# Fitting a helical minibinder to an MmcQ-like protein

This site on an MmcQ-like protein from Bacteroidota posed a mixed chemical problem: a 67-residue minibinder had to cover aromatic and aliphatic side chains on loops and strands while accommodating the positive charges beside them. All structures and binding outcomes here were computed predictions, and none was measured.

Target sequence: MNIETFRGFCLTLPHTTEDMPFGEDFLVFRIANRIFALINLNRVPMSVSLKCEPERAIELREQYPDKIVAGYHLNKKHWNTVFLESLPEALIKEMVQHSYEQVLAKVPKKEREALGV

Starting binder: SNLTPAETASIVLREFLRLKREMKKAGLSEEQIYEILAKIADSLSKAGIIDKDEAYMAVDATMDSKN

Backbone model:
Amino acid sequence: MNIETFRGFCLTLPHTTEDMPFGEDFLVFRIANRIFALINLNRVPMSVSLKCEPERAIELREQYPDKIVAGYHLNKKHWNTVFLESLPEALIKEMVQHSYEQVLAKVPKKEREALGV
Amino acid sequence: SNLTPAETASIVLREFLRLKREMKKAGLSEEQIYEILAKIADSLSKAGIIDKDEAYMAVDATMDSKN
């Protein structure tokens, strides 16, 4: 999956916005102003960060040890770094959907109701 | 009036990059810089200033920066 296809898929998710709060090298996707996906544009091969339920995150890293790794130091329990090359597109889309759902579940009820989600 | 989460994250990143540059000039190692920024990020999160995940992403972005 290339970067343009990844971005396009993220933007199909309801109420998703994109911005670059961390400079020109990072593109983020948000639901309810919370980040559910981050693209590192400065890395070759390109990687994305996706939120994941901790037990599933470990299972994915074990199944794809060179393609799905722990997020950087502080986020490694709940976040995976995913290298988009050589992974099935369907798996990447599933991980994006999962990340979106994990983040949305943490949004306060009042804020979710304001968005209609 | 109040800053959006995106605006807050951008301000935090700008300050972290400034602090990293100063700490590098002072001779601190990458590990020392990381630990200091992580403590600041944790404090900002506990104070409710910035979301925990976003604060930690700002640290990661700062450490991954070539500047």

Binder helix 1 lay against the target's P21–F22 loop, helix 2 met its Y72–L74 stretch, and helix 3 reached both loops and the strands. Each round was compared with the reference, the best design so far, beginning with the starting binder.

## The loop contacts

Round 1 made A9L, and predicted binding weakened. The helix 1 alanine had rested against target P21 and F22, whereas the leucine variant could not be placed reliably. Crowding by the branched side chain was a possible cause, and alanine stayed.

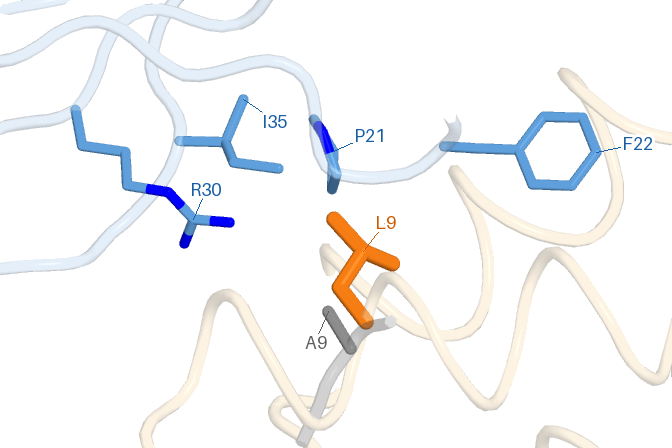
A9L near target P21, F22, R30 and I35, with the old side chain gray, the new one orange and target residues blue. Only one of the repeated predictions is pictured each time, with dashes for its possible hydrogen bonds; a bond that most other predictions lack is treated as absent in the text.

In round 2, where L13I and K66T were made, modelled affinity was preserved. Isoleucine on helix 1 touched target F22 as its isomer leucine had, and binder loop position 66 made no lasting contact either way. Neither substitution was kept.

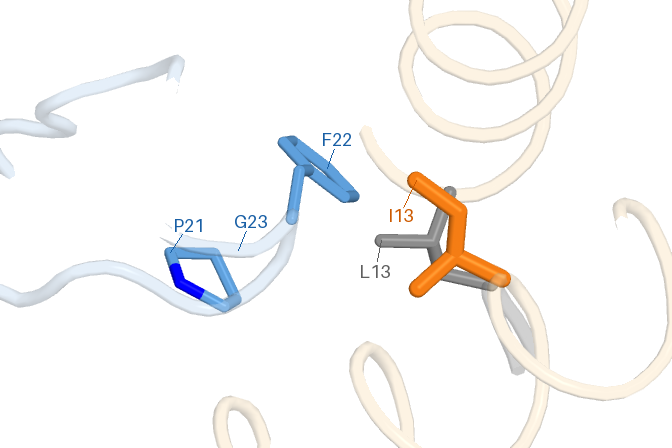
L13I beside target P21, F22 and G23.

Round 3 assessed Y56T, which fell far below the reference in predicted binding. The helix 3 tyrosine had lain against target L74 and N75, and the variant had no dependable pose. Threonine was probably too short to cover that loop, and it was discarded.

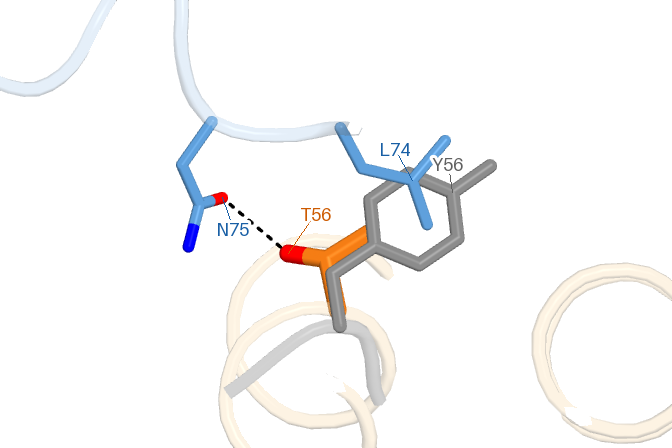
Y56T beside target L74 and N75.

When round 4 introduced Y56Q, binding was predicted to weaken sharply, again without a reliable pose. Glutamine reaches farther than threonine, which suggested that length alone was insufficient and that target L74 needed a nonpolar partner. Tyrosine remained.

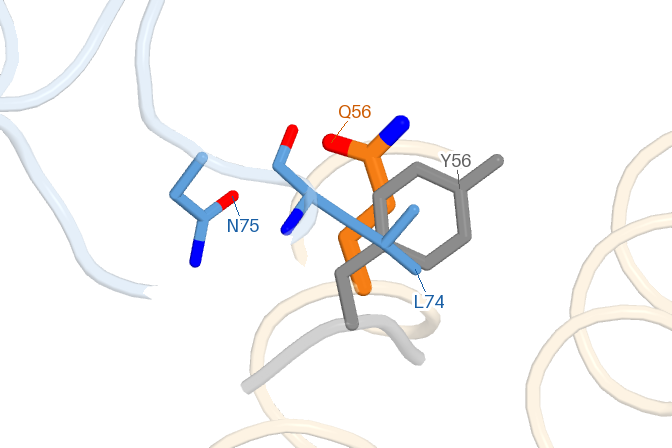
Y56Q beside target L74 and N75.

## The strands and the neighboring F22 ring

The read on E54L in round 5 was a probable large loss of computed affinity. The helix 3 glutamate had formed a salt bridge with target R30 and leaned on I35. Leucine cannot pair with arginine, which may explain why no convincing complex emerged. The reference stood.

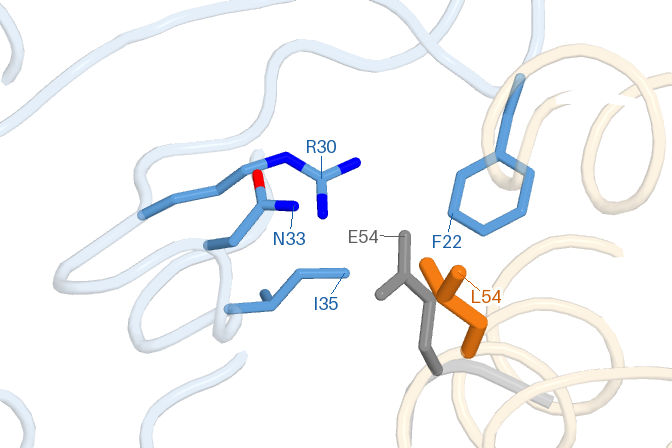
E54L among target F22, R30, N33 and I35.

Given A9D and A58E in round 6, expected binding was diminished. Both alanines had touched target F22, and A9 also met P21. Charges are costly to bury against such nonpolar rings, but the variant's placement was uncertain and neither substitution could be blamed alone. Both were dropped.

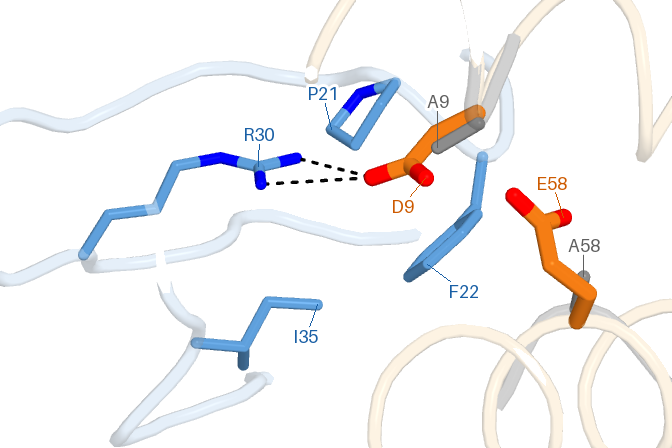
A9D and A58E near target P21, F22, R30 and I35.

With M57I in round 7, predicted binding held steady. Isoleucine on helix 3 retained methionine's contacts with target F22, I35 and L38 but missed W79, and binder A61 lost touch with F22. The remaining hydrophobic packing apparently sufficed, though the reference kept methionine.

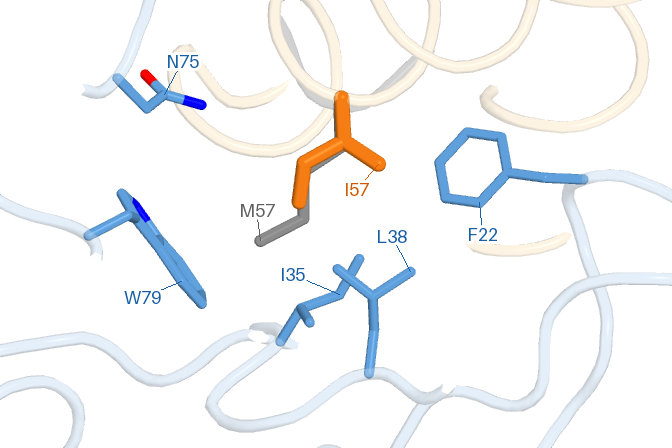
M57I among target F22, I35, L38 and W79.

Where round 8 made E54P, modelled affinity slipped steeply, and no trustworthy pose remained. Proline, like leucine, offered target R30 no negative charge, and it may also have disturbed helix 3. It was set aside.

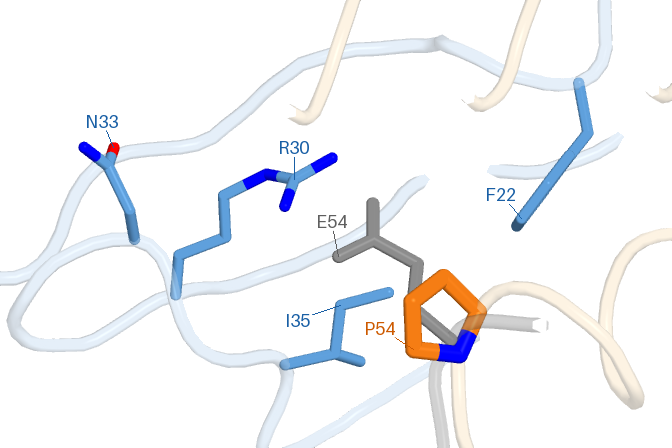
E54P among target F22, R30, N33 and I35.

Round 9 assessed M57F, and the binder was predicted to outperform the reference. Phenylalanine kept the contacts with target F22, I35, L38 and W79 and added S49, while binder D60 gained a hydrogen bond to target N75. A broad, rigid ring plausibly filled this largely hydrophobic patch better than methionine. M57F entered the reference.

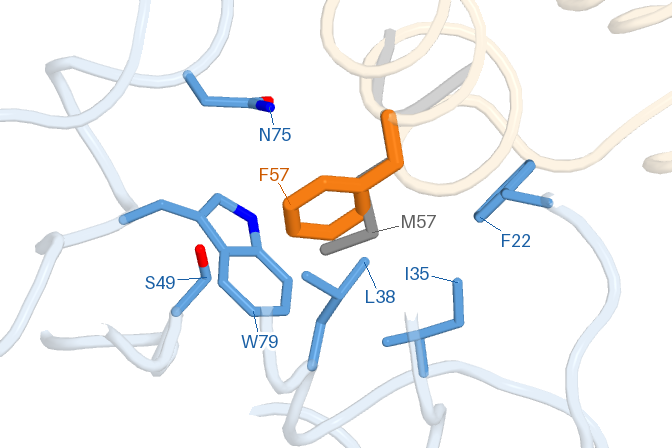
M57F among target F22, I35, L38, S49 and W79.

When A58L was introduced in round 10, binding was predicted to weaken. Leucine on helix 3 met target F22 just as alanine had, so the contacts did not explain the loss, although the extra bulk may have fitted awkwardly. Alanine was retained.

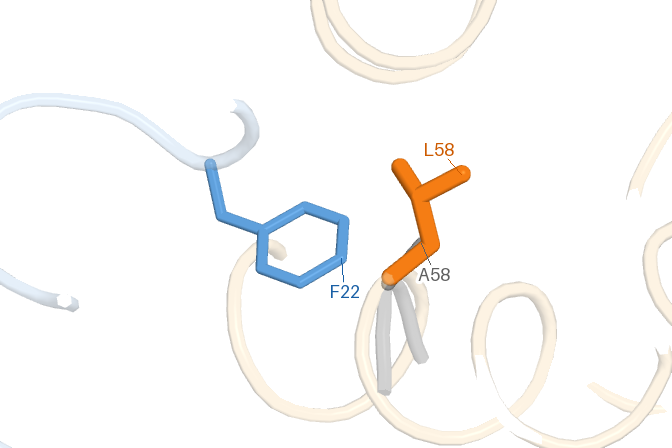
A58L beside target F22.

For E54L with A61V in round 11, the read was probably a large loss of predicted affinity. The reference had paired E54 with target R30 and nestled A61 against target F22 and F26, but the variant found no reliable placement. E54L had already been damaging alone, leaving valine's effect unknown. Neither was kept.

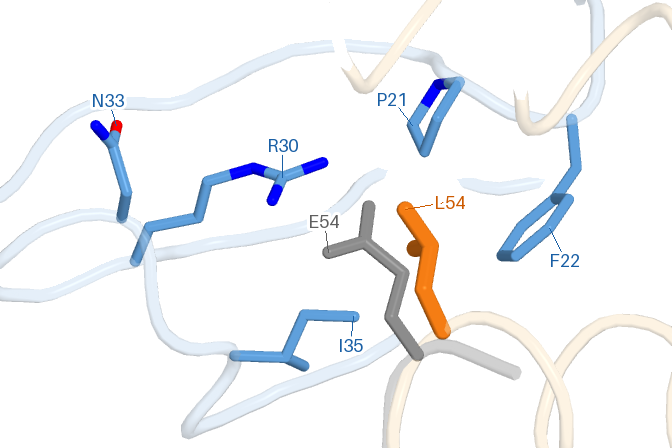
E54L near target P21, F22, R30 and I35.

## Helix 1 at the P21–F22 loop

Given S10I in round 12, expected binding was diminished. Serine's hydrogen bond to the backbone of target P21 gave way to nonpolar contact with that residue, and binder E54 newly touched target F22. A small polar side chain seemed better suited to this backbone edge, and serine stayed.

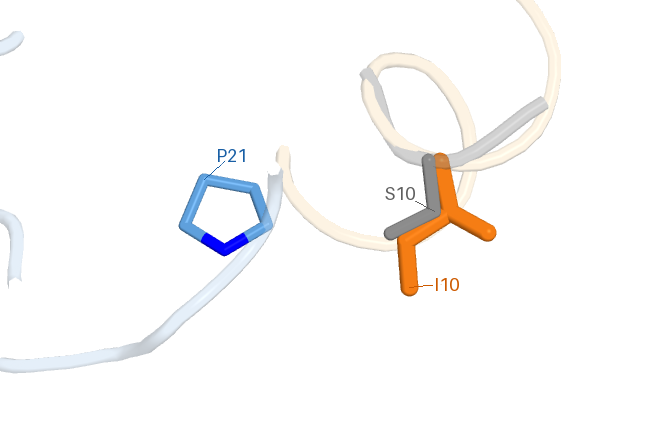
S10I beside target P21.

With L13F in round 13, predicted binding improved greatly. Target F22 remained the partner, so the gain plausibly came from packing one aromatic ring against another. Binder S10 traded its hydrogen bond for packing against target P21, showing that this bond was dispensable here. At target L74, binder V59 gained contact while binder Y34 lost its hydrogen bond to the backbone. L13F joined M57F in the reference.

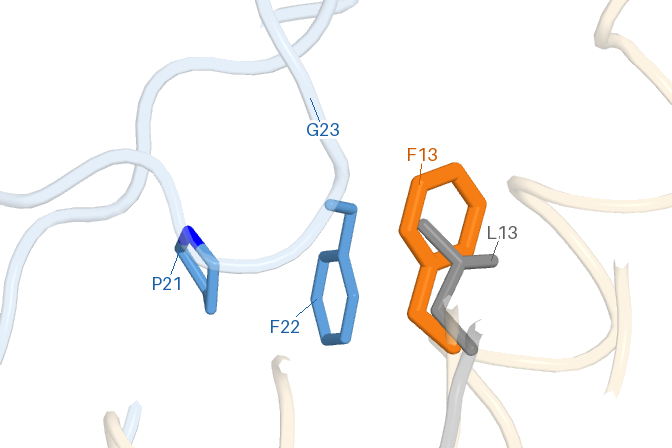
L13F beside target P21, F22 and G23.

## Helix 3 and its flanking contacts

Where F57V was made in round 14, computed affinity slipped. Valine still touched target F22, I35 and L38 but fell short of S49 and W79, and binder Y34 and V59 came away from target L74. The smaller side chain probably underfilled the patch, and F57 stayed.

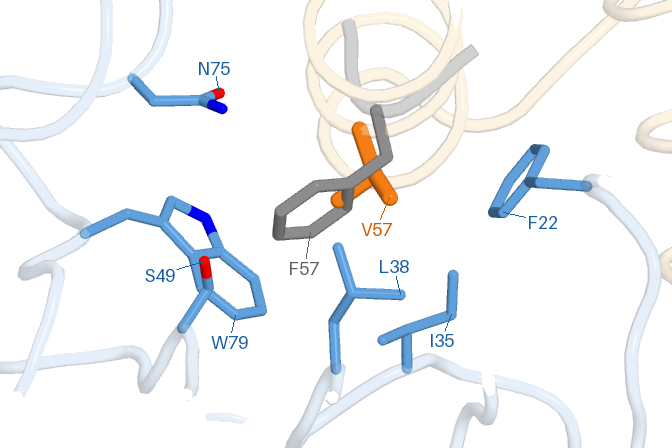
F57V among target F22, I35, L38, S49 and W79.

Round 15 assessed E54D with D60M, and the pair beat the reference in predicted binding. Aspartate preserved the salt bridge to target R30 while giving up I35. At position 60, methionine kept the contact with target Y72 and extended to F26 and L38, a nonpolar surface likely to suit it better than a carboxylate.

Binder Y56 also gained packing against target Y72 and a hydrogen bond to its backbone, while binder Y34 and V59 lost target L74. Neither substitution was isolated, so the credit belonged to the pair, and both entered the reference.

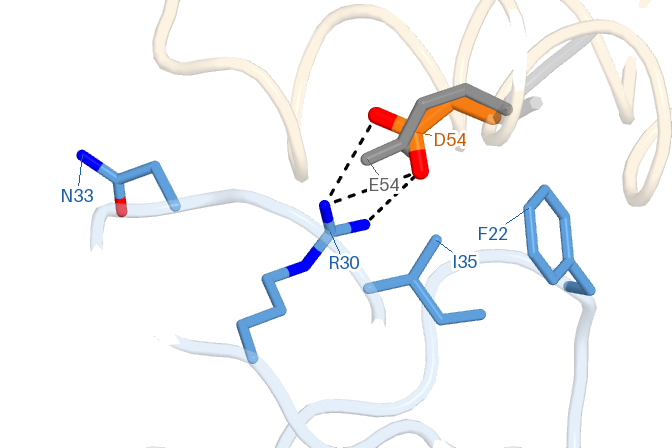
E54D among target F22, R30, N33 and I35.

When round 16 introduced A9M and M60G, binding was predicted to weaken greatly. M9 added target I35 to alanine's contacts, but G60 gave up target F26, L38 and Y72 and only grazed H73. Binder Y56 lost its hold on Y72, and binder S10 reverted from packing to hydrogen bonding with target P21. Lost packing and glycine's poor helix propensity were plausible causes, although A9M may have contributed. Both were discarded.

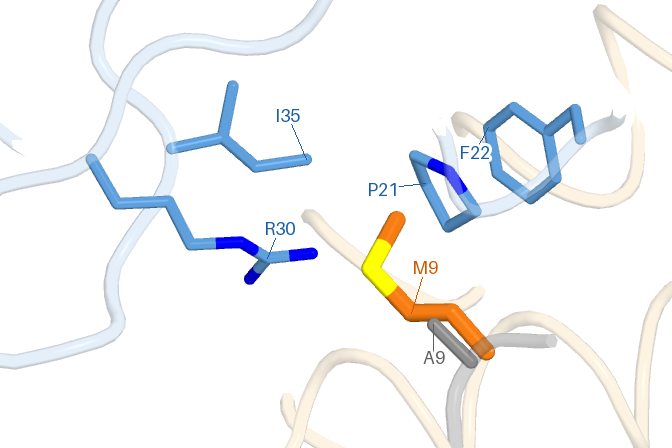
A9M near target P21, F22, R30 and I35.

The read on Y56M in round 17 was probably no real difference in modelled affinity. Methionine lost both interactions with target Y72, kept N75 and W79, and picked up L74. Binder F57 and M60 also reached L74, M60 met target H73, and binder D53 lost its hydrogen bond to W79. A long nonpolar chain apparently could replace the ring, as threonine and glutamine had not in an earlier reference. Y56 was retained.

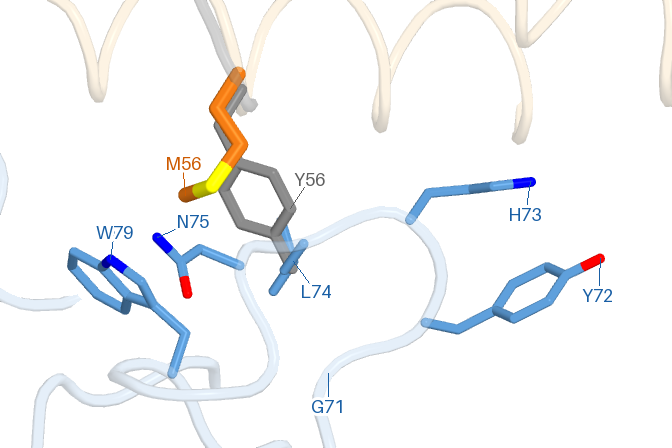
Y56M among target Y72, H73, L74, N75 and W79.

Given A6G and S10N in round 18, expected binding was essentially unaltered. Position 6 on helix 1 only brushed target D19, P21 and R30, before and after. Asparagine kept serine's contact with P21 and added a hydrogen bond to its backbone, consistent with tolerance for polar groups there. Neither substitution was carried forward.

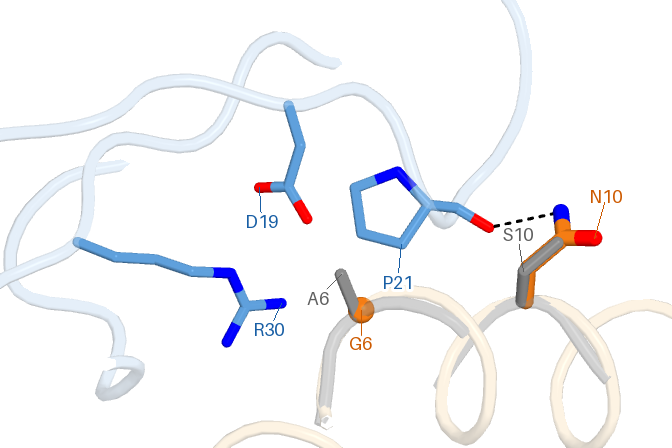
A6G and S10N near target D19, P21 and R30.

With A38F and F57Y in round 19, predicted binding weakened. Binder position 38 on helix 2 touched target L74 in both forms. Y57 kept target F22, L38, S49 and W79 but exchanged I35 for N75, and binder Y56 lost its interactions with target Y72. The added hydroxyl may have shifted the ring, though its effect could not be separated from that of A38F. The reference stood.

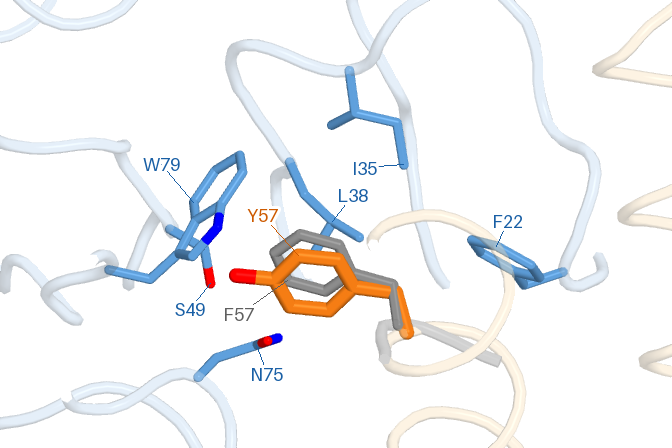
F57Y among target F22, I35, L38, S49, N75 and W79.

## The whole interface

The best design came from round 15 and carried L13F, E54D, M57F and D60M. Its interface was confidently modelled, and its predicted binding was far better than that of the starting binder.

Final binder: SNLTPAETASIVFREFLRLKREMKKAGLSEEQIYEILAKIADSLSKAGIIDKDDAYFAVMATMDSKN

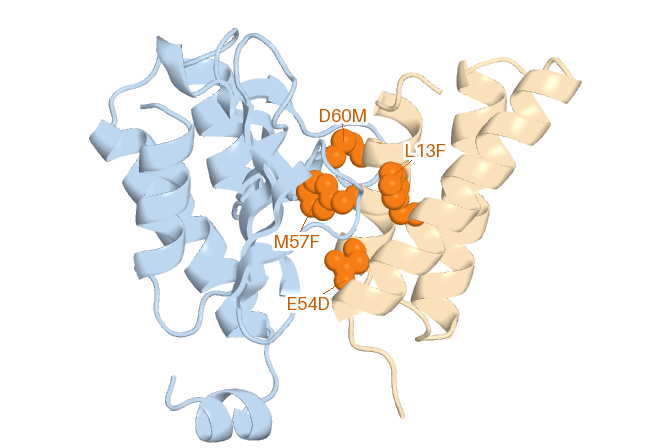
The final complex, with the target pale blue, the binder pale orange and the side chains that differ from the start as orange spheres.

The predictions favored phenylalanine at binder position 13, against target F22, and at position 57, in the patch formed by target F22, I35, L38, S49 and W79. They also favored an acidic residue at binder position 54 facing target R30, with the best result from aspartate paired with M60, which covered target F26, L38 and Y72. Binder position 56 suited a long, largely nonpolar side chain, either tyrosine or methionine. Binder D53 paired with target K51 but was never varied.

Around these contacts, the predictions favored keeping alanine at binder positions 9 and 58 and a small polar residue at 10. They argued against leucine or isoleucine where these were tried at those sites, against shrinking F57 to valine, and most strongly against removing the charge at 54 or placing threonine or glutamine at 56. Acids at 9 and 58, glycine at 60 and tyrosine at 57 also looked unfavorable, though each was tested only in a pair.